# Side-chain swaps in a nanobody against a ThiS family protein

The target was a ThiS family protein: MPRVLFTPQLKRFTETPEVQTPATTLRAALEAAFAVNPRLRGYVLDDQGHMRPNVVAFIDGRRCQDRVLMDDTLRPDSTVHVLQALSGG

The starting nanobody, numbered sequentially along its chain, was: ELQLVESGGGLVQAGGSLTVSCAASGDTDSIILMGWSRQAPGKERELVAEIDSDGDTRYADTVKGRFTISRDNAKNTLYLQMNSLKPEDTAMYYCAAITRDPSYEYYEHWGQGTQVTVSG

A model of the two together, with the target as the first chain:
């Protein structure tokens, strides 16, 4: 099952669980992580549900570029890393 | 250990152009994302541009069409070409990088910044 991981930088603000999910898209995998810790949603998504500018997601080491739909496909062995990066934070 | 050193900042007239550079040294092979952020006096630091290891770029809306991020062929120097500069582009410009170690731990690195001042 796909795994969702958050970097240590986010641990300063909230709990950052490692989540395993049957999700097949980036958005669905992120929503599975938000179900474990709802506070993560505000750090990752803006009020419109789009990925915040200071957040970067990698699927199997490749940067996700669609910040609106986030419908990037996940393989069953995919790992998603979510980072708060490159911003004034 | 990754080190980032910015250079090329200075005073430029509105409408002018300037290139800032960031020299990376040390563990440069672990870099998966590099970028520029800026902080104007009294404002929060904001992303300006980023480039990943595949060469795909992203820009802040306020600089699209005016700024170009690039890496040289040696892959150790990051550039930001700034054209059609405006007084509101005045800020400290910071180079940043994300590295990934073999254990898939991610680390954020920052330079000390280079000042860009746009007058007029």
């Amino acid at each position: 099952m796909p795994r969702v991981l958050f970097t240590p930088q986010l641990k300063r603000f909230t709990e950052t669980p490692e989540v395993q999910t049957p999700a097949t898209t980036l958005r669905a995998a992120l929503e599975a992580a938000f179900a474990v810790n709802p506070r993560l949603r505000g750090y990752v998504l803006d009020d419109q549900g789009h990925m915040r500018p200071n957040v970067v997601a990698f699927i199997d080491g490749r940067r996700c570029q669609d910040r609106v739909l986030m419908d990037d496909t996940l393989r069953p062995d995919s790992t998603v890393h979510v980072l708060q990066a490159l911003s004034g934070g | 250990e990754l080190q980032l050193v910015e250079s090329g900042g200075g005073l430029v007239q509105a409408g002018g152009s300037l290139t800032v550079s960031c020299a990376a040294s040390g563990d440069t092979d672990s870099i998966i994302l590099m970028g520029w952020s800026r902080q104007a006096p009294g404002k929060e630091r904001e992303l300006v541009a980023e480039i990943d290891s595949d060469g795909d770029t992203r820009y802040a809306d306020t600089v699209k069409g005016r700024f170009t991020i690039s890496r040289d062929n040696a892959k150790n120097t990051l550039y930001l070409q700034m054209n059609s500069l405006k007084p509101e582009d005045t800020a400290m410009y910071y180079c940043a990088a994300i590295t990934r170690d073999p254990s898939y731990e991610y680390y954020e690195h920052w330079g000390q910044g280079t000042q860009v001042t746009v007058s007029g």

All structures and changes in binding described here were computed, not measured.

## Y106->S

The swap Y106->S was predicted to be strongly destabilizing for binding. In the starting design, this CDR3 tyrosine lay against the target's T7, F58, H81 and L83 and hydrogen-bonded to H81. With serine, the binder could not be placed reliably, probably because so short a side chain cannot cover the surface that the ring did.

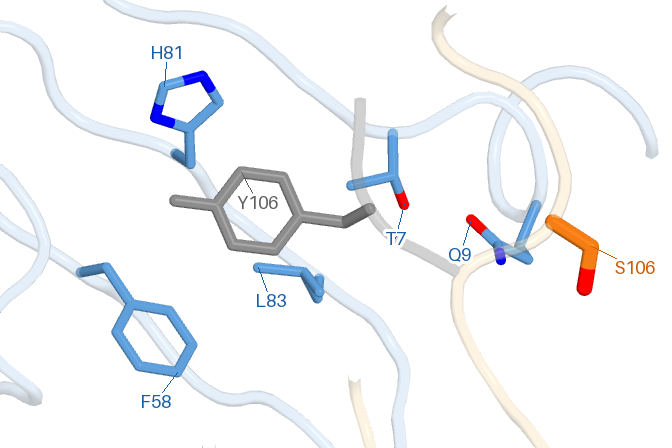
Y106->S laid onto the earlier pose, with the old side chain gray, the new one orange, and target T7, Q9, F58, H81 and L83 blue. Dashes in these pictures mark polar contacts in a single prediction; the description keeps to bonds found in a majority of the models.

## R58->I

Introducing R58->I lowered predicted binding. The binder's R58, in CDR2, hydrogen-bonded to the backbone of target P53 and leaned on target R67, despite the nearby positive charges of R63 and R67. Isoleucine removed the like charge but also the hydrogen-bond donor, and no dependable pose emerged.

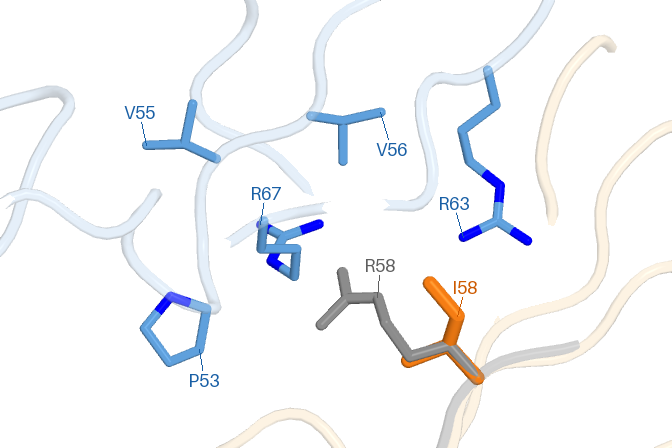
R58->I laid onto the earlier pose, beside target P53, V55, V56, R63 and R67.

## R58->L

Against the baseline, still the starting design, R58->L reduced the modelled affinity. Leucine branches farther from the backbone than isoleucine, yet the binding mode was again uncertain. That suggested the trouble lay in losing arginine's reach and its bond to target P53, more than in the branching.

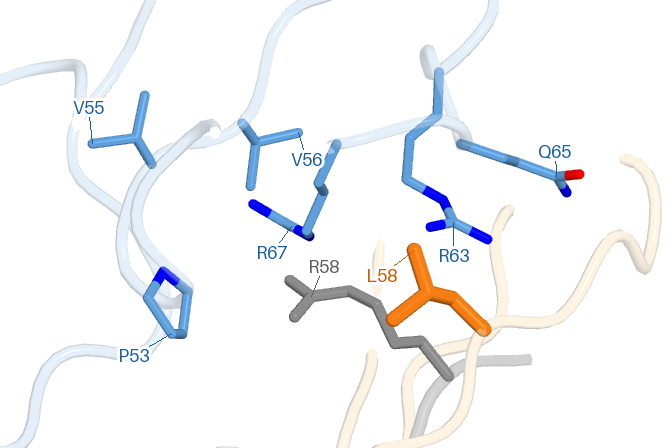
R58->L with target P53, V55, V56, R63, Q65 and R67.

## R58->W

R58->W was expected to leave the binder holding the target less tightly. Tryptophan can stack against an arginine such as target R67, and it carries a hydrogen-bond donor, but it gave no well-defined complex. Its rigid ring may have been unable to follow arginine's path to the backbone of target P53.

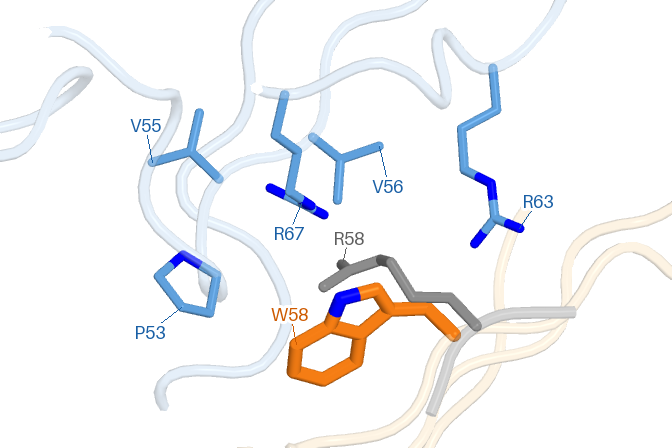
R58->W among target P53, V55, V56, R63 and R67.

## L33->Y

With L33->Y in place, computed binding fell. This CDR1 leucine nestled against a hydrophobic patch formed by target V56, F58 and L86. The longer, polar-tipped tyrosine plausibly fitted that space poorly, although the variant's pose was too uncertain to show how.

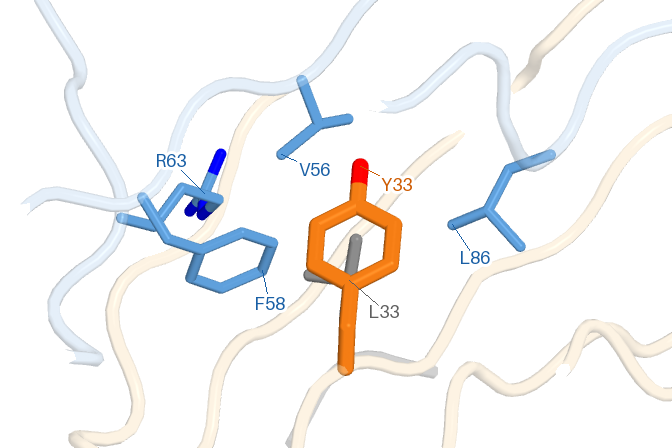
L33->Y laid onto the earlier pose, with target V56, F58, R63 and L86.

## R58->F

The prediction for R58->F was a less stable complex. Phenylalanine offered a flat face for target R67 but nothing to donate to the backbone of target P53. As with the other hydrophobic replacements here, the binder found no convincing position, and the starting design remained the baseline.

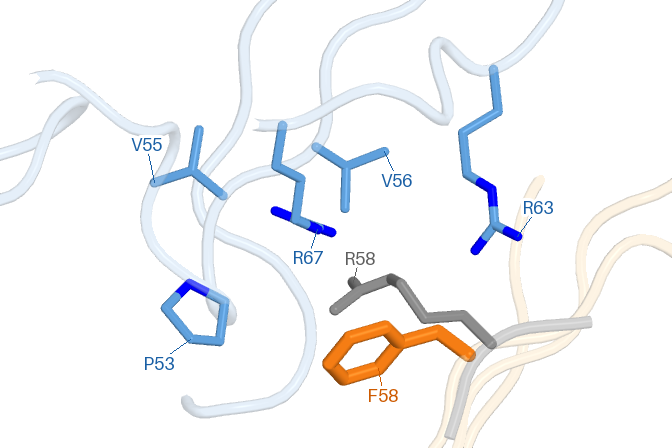
R58->F near target P53, V55, V56, R63 and R67.

## Y104->G

Introducing Y104->G raised predicted binding greatly. The CDR3 tyrosine had rested on target H81, which glycine only grazed. Elsewhere in the loop, binder R100 came to lie against target G61 and binder E108 gained a hydrogen bond to target Q9, while binder Y106 lost its bond to H81.

Losing the ring, or gaining glycine's backbone freedom, probably let CDR3 settle more favorably. This variant became the baseline.

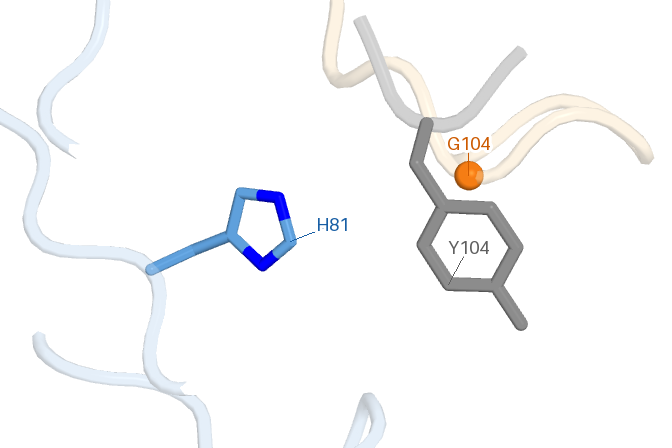
Y104->G beside target H81.

## A96->Y

Relative to the new baseline, A96->Y cut the modelled affinity sharply. Binder A96, at the base of CDR3, only just reached target L86. Such light contact need not mean there is room for a ring. Tyrosine left the pose unresolved, most likely because it crowded the space that L86 occupied.

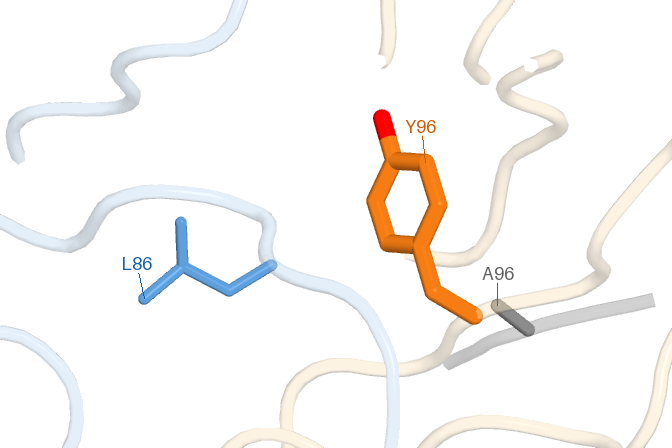
A96->Y next to target L86.

## E108->Y

E108->Y was expected to make the binder hold more tightly. The CDR3 glutamate had hydrogen-bonded to target Q9 and the backbone of L86. Tyrosine instead lay along target Q9, L83, Q84 and L86 and bonded to the backbone of Q84. Binder A96 and I98 also closed in on target L86 and F58, respectively, although binder L33 lost contact with target V56 and binder S37 lost its bond to the L86 backbone.

The ring seemed to suit this partly hydrophobic stretch by covering it while still providing a polar anchor. The swap was carried forward with Y104->G.

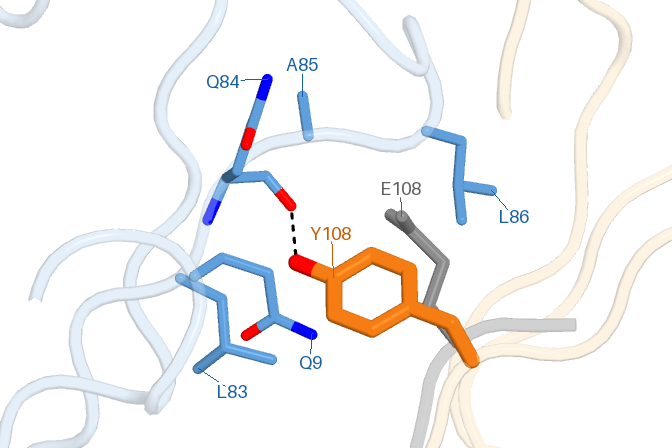
E108->Y with target Q9, L83, Q84, A85 and L86.

## L33->W/D52->E

With L33->W/D52->E in place, computed binding fell steeply. In the baseline, binder L33 touched target F58 and L86, and binder D52, in CDR2, formed a salt bridge with target R63. Neither replacement kept a consistent contact. The whole binder shifted, separating its I32, R45 and L47 from target F58, S87 and L86, respectively. Both swaps added bulk, and this variant alone could not apportion the blame.

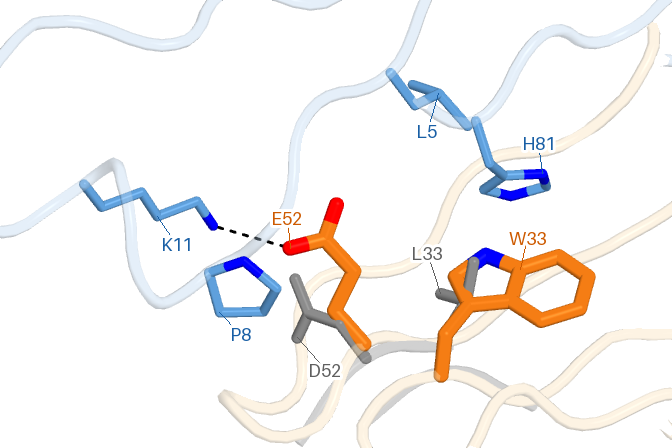
L33->W/D52->E, with the old binder laid onto the new pose and target L5, P8, K11 and H81 drawn.

## D52->E

On its own, D52->E was predicted to be severely destabilizing for binding. Aspartate had both nestled against target R63 and paired with its charge, whereas glutamate yielded no trustworthy pose. Since the charge was unchanged, the extra methylene presumably spoiled a close geometric fit. This swap could therefore have accounted for the preceding loss, leaving the effect of L33->W unknown.

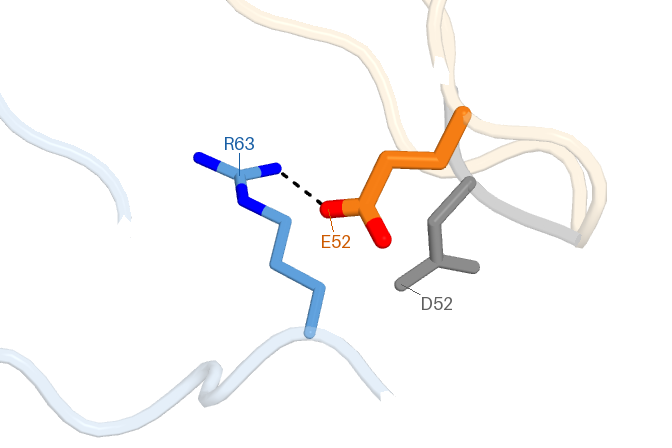
D52->E beside target R63.

## A97->T

Introducing A97->T left predicted binding about the same. At this CDR3 position, alanine and threonine alike merely brushed target L86, so the added hydroxyl and methyl groups apparently had little to engage. The baseline kept its alanine.

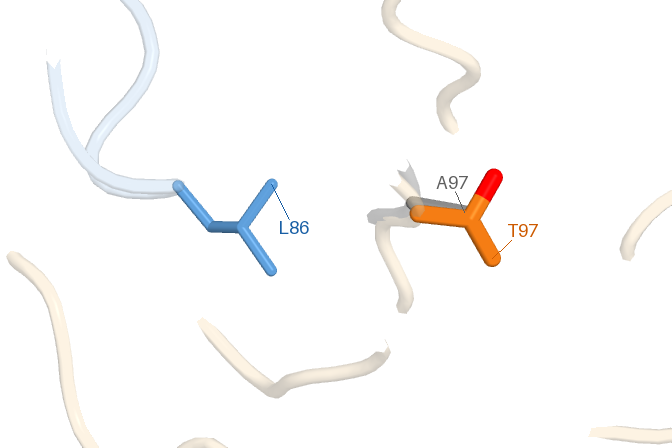
A97->T near target L86.

## L33->M/G104->Y

Compared with the baseline, L33->M/G104->Y lowered the modelled affinity greatly. Methionine stayed on target F58 but exchanged L86 for R63, while the restored tyrosine hardly met target H81. CDR3 loosened too: its I98 left target F58, its R100 left target G61, and its Y106 lost a hydrogen bond to the G61 backbone.

Given the earlier gain from Y104->G alone, the reversal probably contributed, but methionine's share could not be separated.

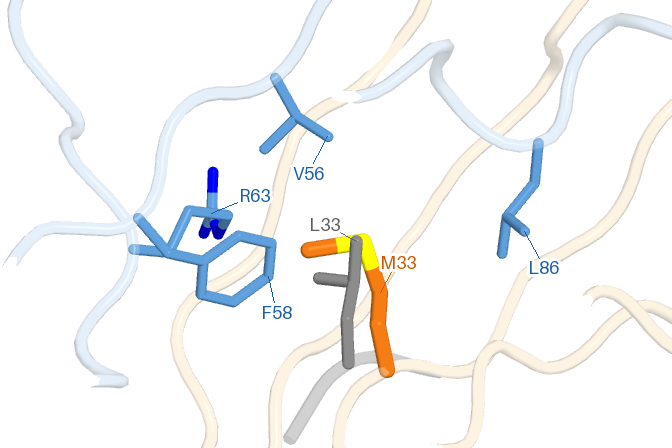
L33->M with target V56, F58, R63 and L86.

## E50->R/R58->E

The paired charge reversal E50->R/R58->E was expected to leave the binder far more weakly attached. Binder E50, in CDR2, had formed a salt bridge with target R63, so arginine there would presumably be repelled. Glutamate at binder position 58 might complement target R63 and R67, but could not donate the bond to the P53 backbone. No reliable complex was available to tell these effects apart.

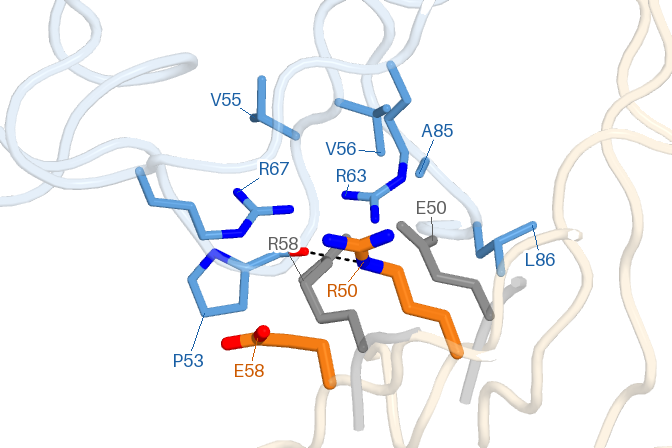
E50->R/R58->E among target P53, V55, V56, R63, R67, A85 and L86.

## I32->V/R58->F

With I32->V/R58->F in place, computed binding dropped. In CDR1, valine preserved isoleucine's contact with target F58, and neighboring binder L33 picked up target R63. The binder's new phenylalanine sat against target P53 and R67 without arginine's backbone hydrogen bond. The loss agreed with the earlier result for R58->F alone, and the pair was not kept.

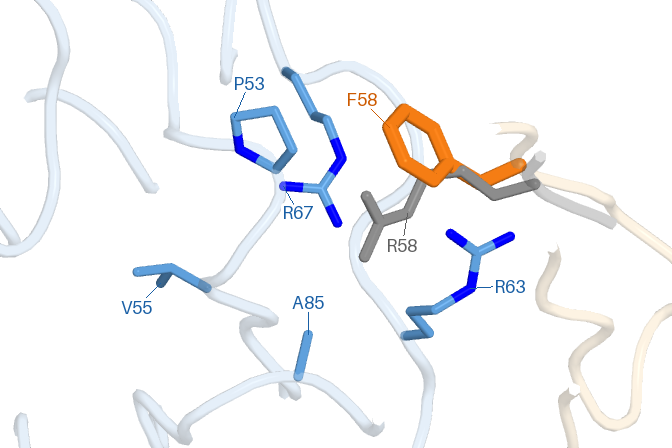
R58->F with target P53, V55, R63, R67 and A85.

## R58->Q

R58->Q was predicted to destabilize the complex badly. Glutamine lay against target R63 and hydrogen-bonded to R67, but the link to the P53 backbone was gone. Although binder E50 gained a bond to the backbone of target L86, binder I98 lost target F58 and binder Y106 lost its bond to target G61. Polarity alone seemed insufficient here, and arginine's hold on P53 may have helped to orient the whole binder.

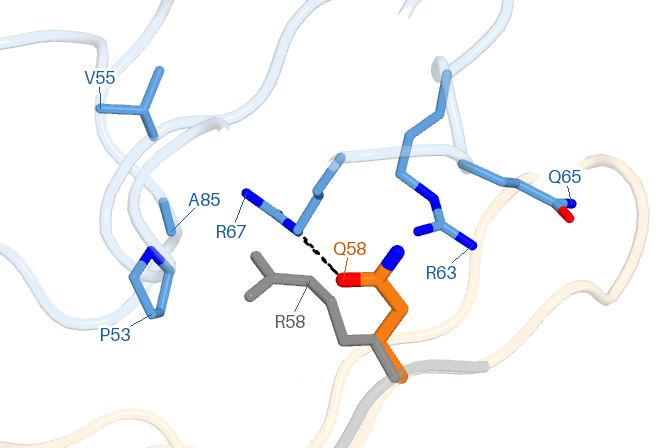
R58->Q among target P53, V55, R63, Q65, R67 and A85.

## I32->V/T57->D

Introducing I32->V/T57->D raised predicted binding. The swapped residues' own contacts did not explain it: valine still met target F58, and the CDR2 aspartate, like threonine before it, only skimmed target R63. Nearby, however, binder L33 gained contact with R63, binder D56 formed a salt bridge with it, and binder D52 hydrogen-bonded to target Q65. Binder Y108 gave up its contact with target L83.

Extra negative charge may have suited this basic surface, or the smaller valine may have allowed closer seating. Neither swap was tested alone, and both entered the baseline.

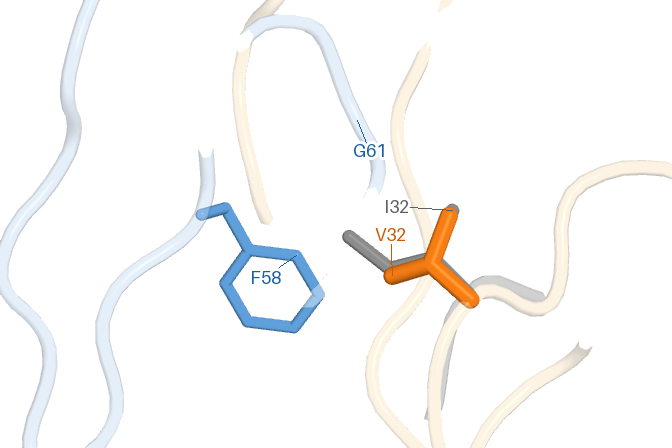
I32->V beside target F58 and G61.

## E50->I

Against that baseline, E50->I reduced the modelled affinity drastically. Isoleucine could not reproduce glutamate's salt bridge with target R63, and the binder's placement became uncertain. Together with the variant containing E50->R, this suggested that the other CDR2 acids could not make up for losing E50.

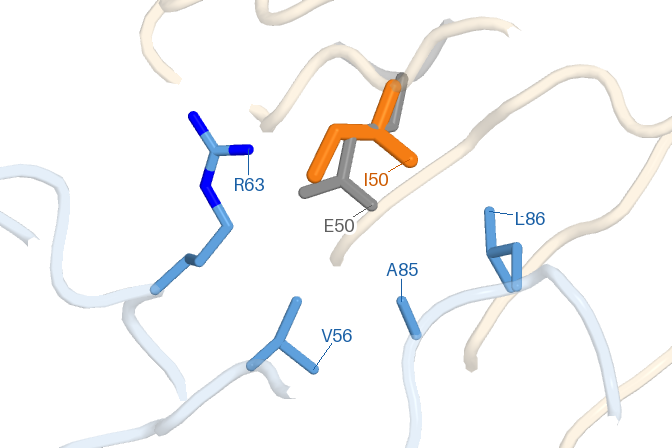
E50->I laid onto the earlier pose, with target V56, R63, A85 and L86.

## I32->V/T57->D/Y104->G/E108->Y

The highest-ranked variant carried I32->V/T57->D/Y104->G/E108->Y. It had a well-defined modelled interface and was predicted to bind far better than the starting design.

Its sequence was: ELQLVESGGGLVQAGGSLTVSCAASGDTDSIVLMGWSRQAPGKERELVAEIDSDGDDRYADTVKGRFTISRDNAKNTLYLQMNSLKPEDTAMYYCAAITRDPSGEYYYHWGQGTQVTVSG

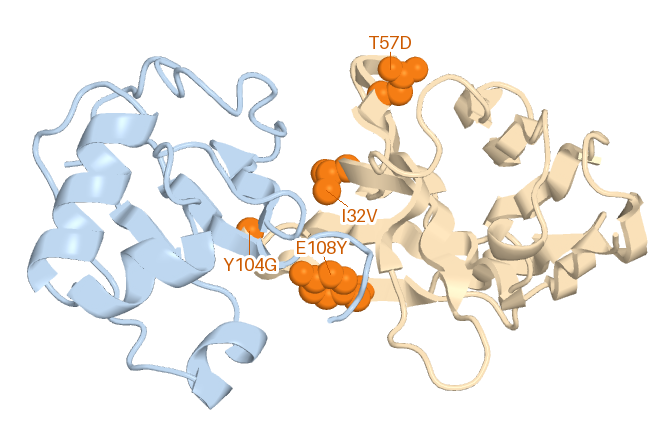
The whole final complex, with the target pale blue, the binder pale orange, and the side chains that differ from the start as orange spheres.

Around target F58, L83 and L86, the predictions favored a closely fitted hydrophobic surface. The binder supplied it with aliphatic side chains at 32, 33 and 98, a small alanine at 96, and framework L47 and W110. Tyrosines were preferred at binder positions 106 and 108, where they combined packing with hydrogen bonds to the backbone of target G61 and Q84. Glycine was favored over tyrosine at 104, apparently for what it allowed the rest of CDR3 to do.

Around target R63, the predictions favored an acidic CDR2, with glutamate at 50 and the shorter aspartate at 52, supported by D56. Aspartate at 57 was favored together with valine at 32. Binder position 58 was the exception to this charge matching: arginine, which reached the backbone of target P53, outranked every replacement tried despite its positive neighbors.

The changes to avoid, by these predictions, were large rings at binder positions 33 and 96, shrinking Y106, lengthening D52, removing the charge of E50, and replacing R58.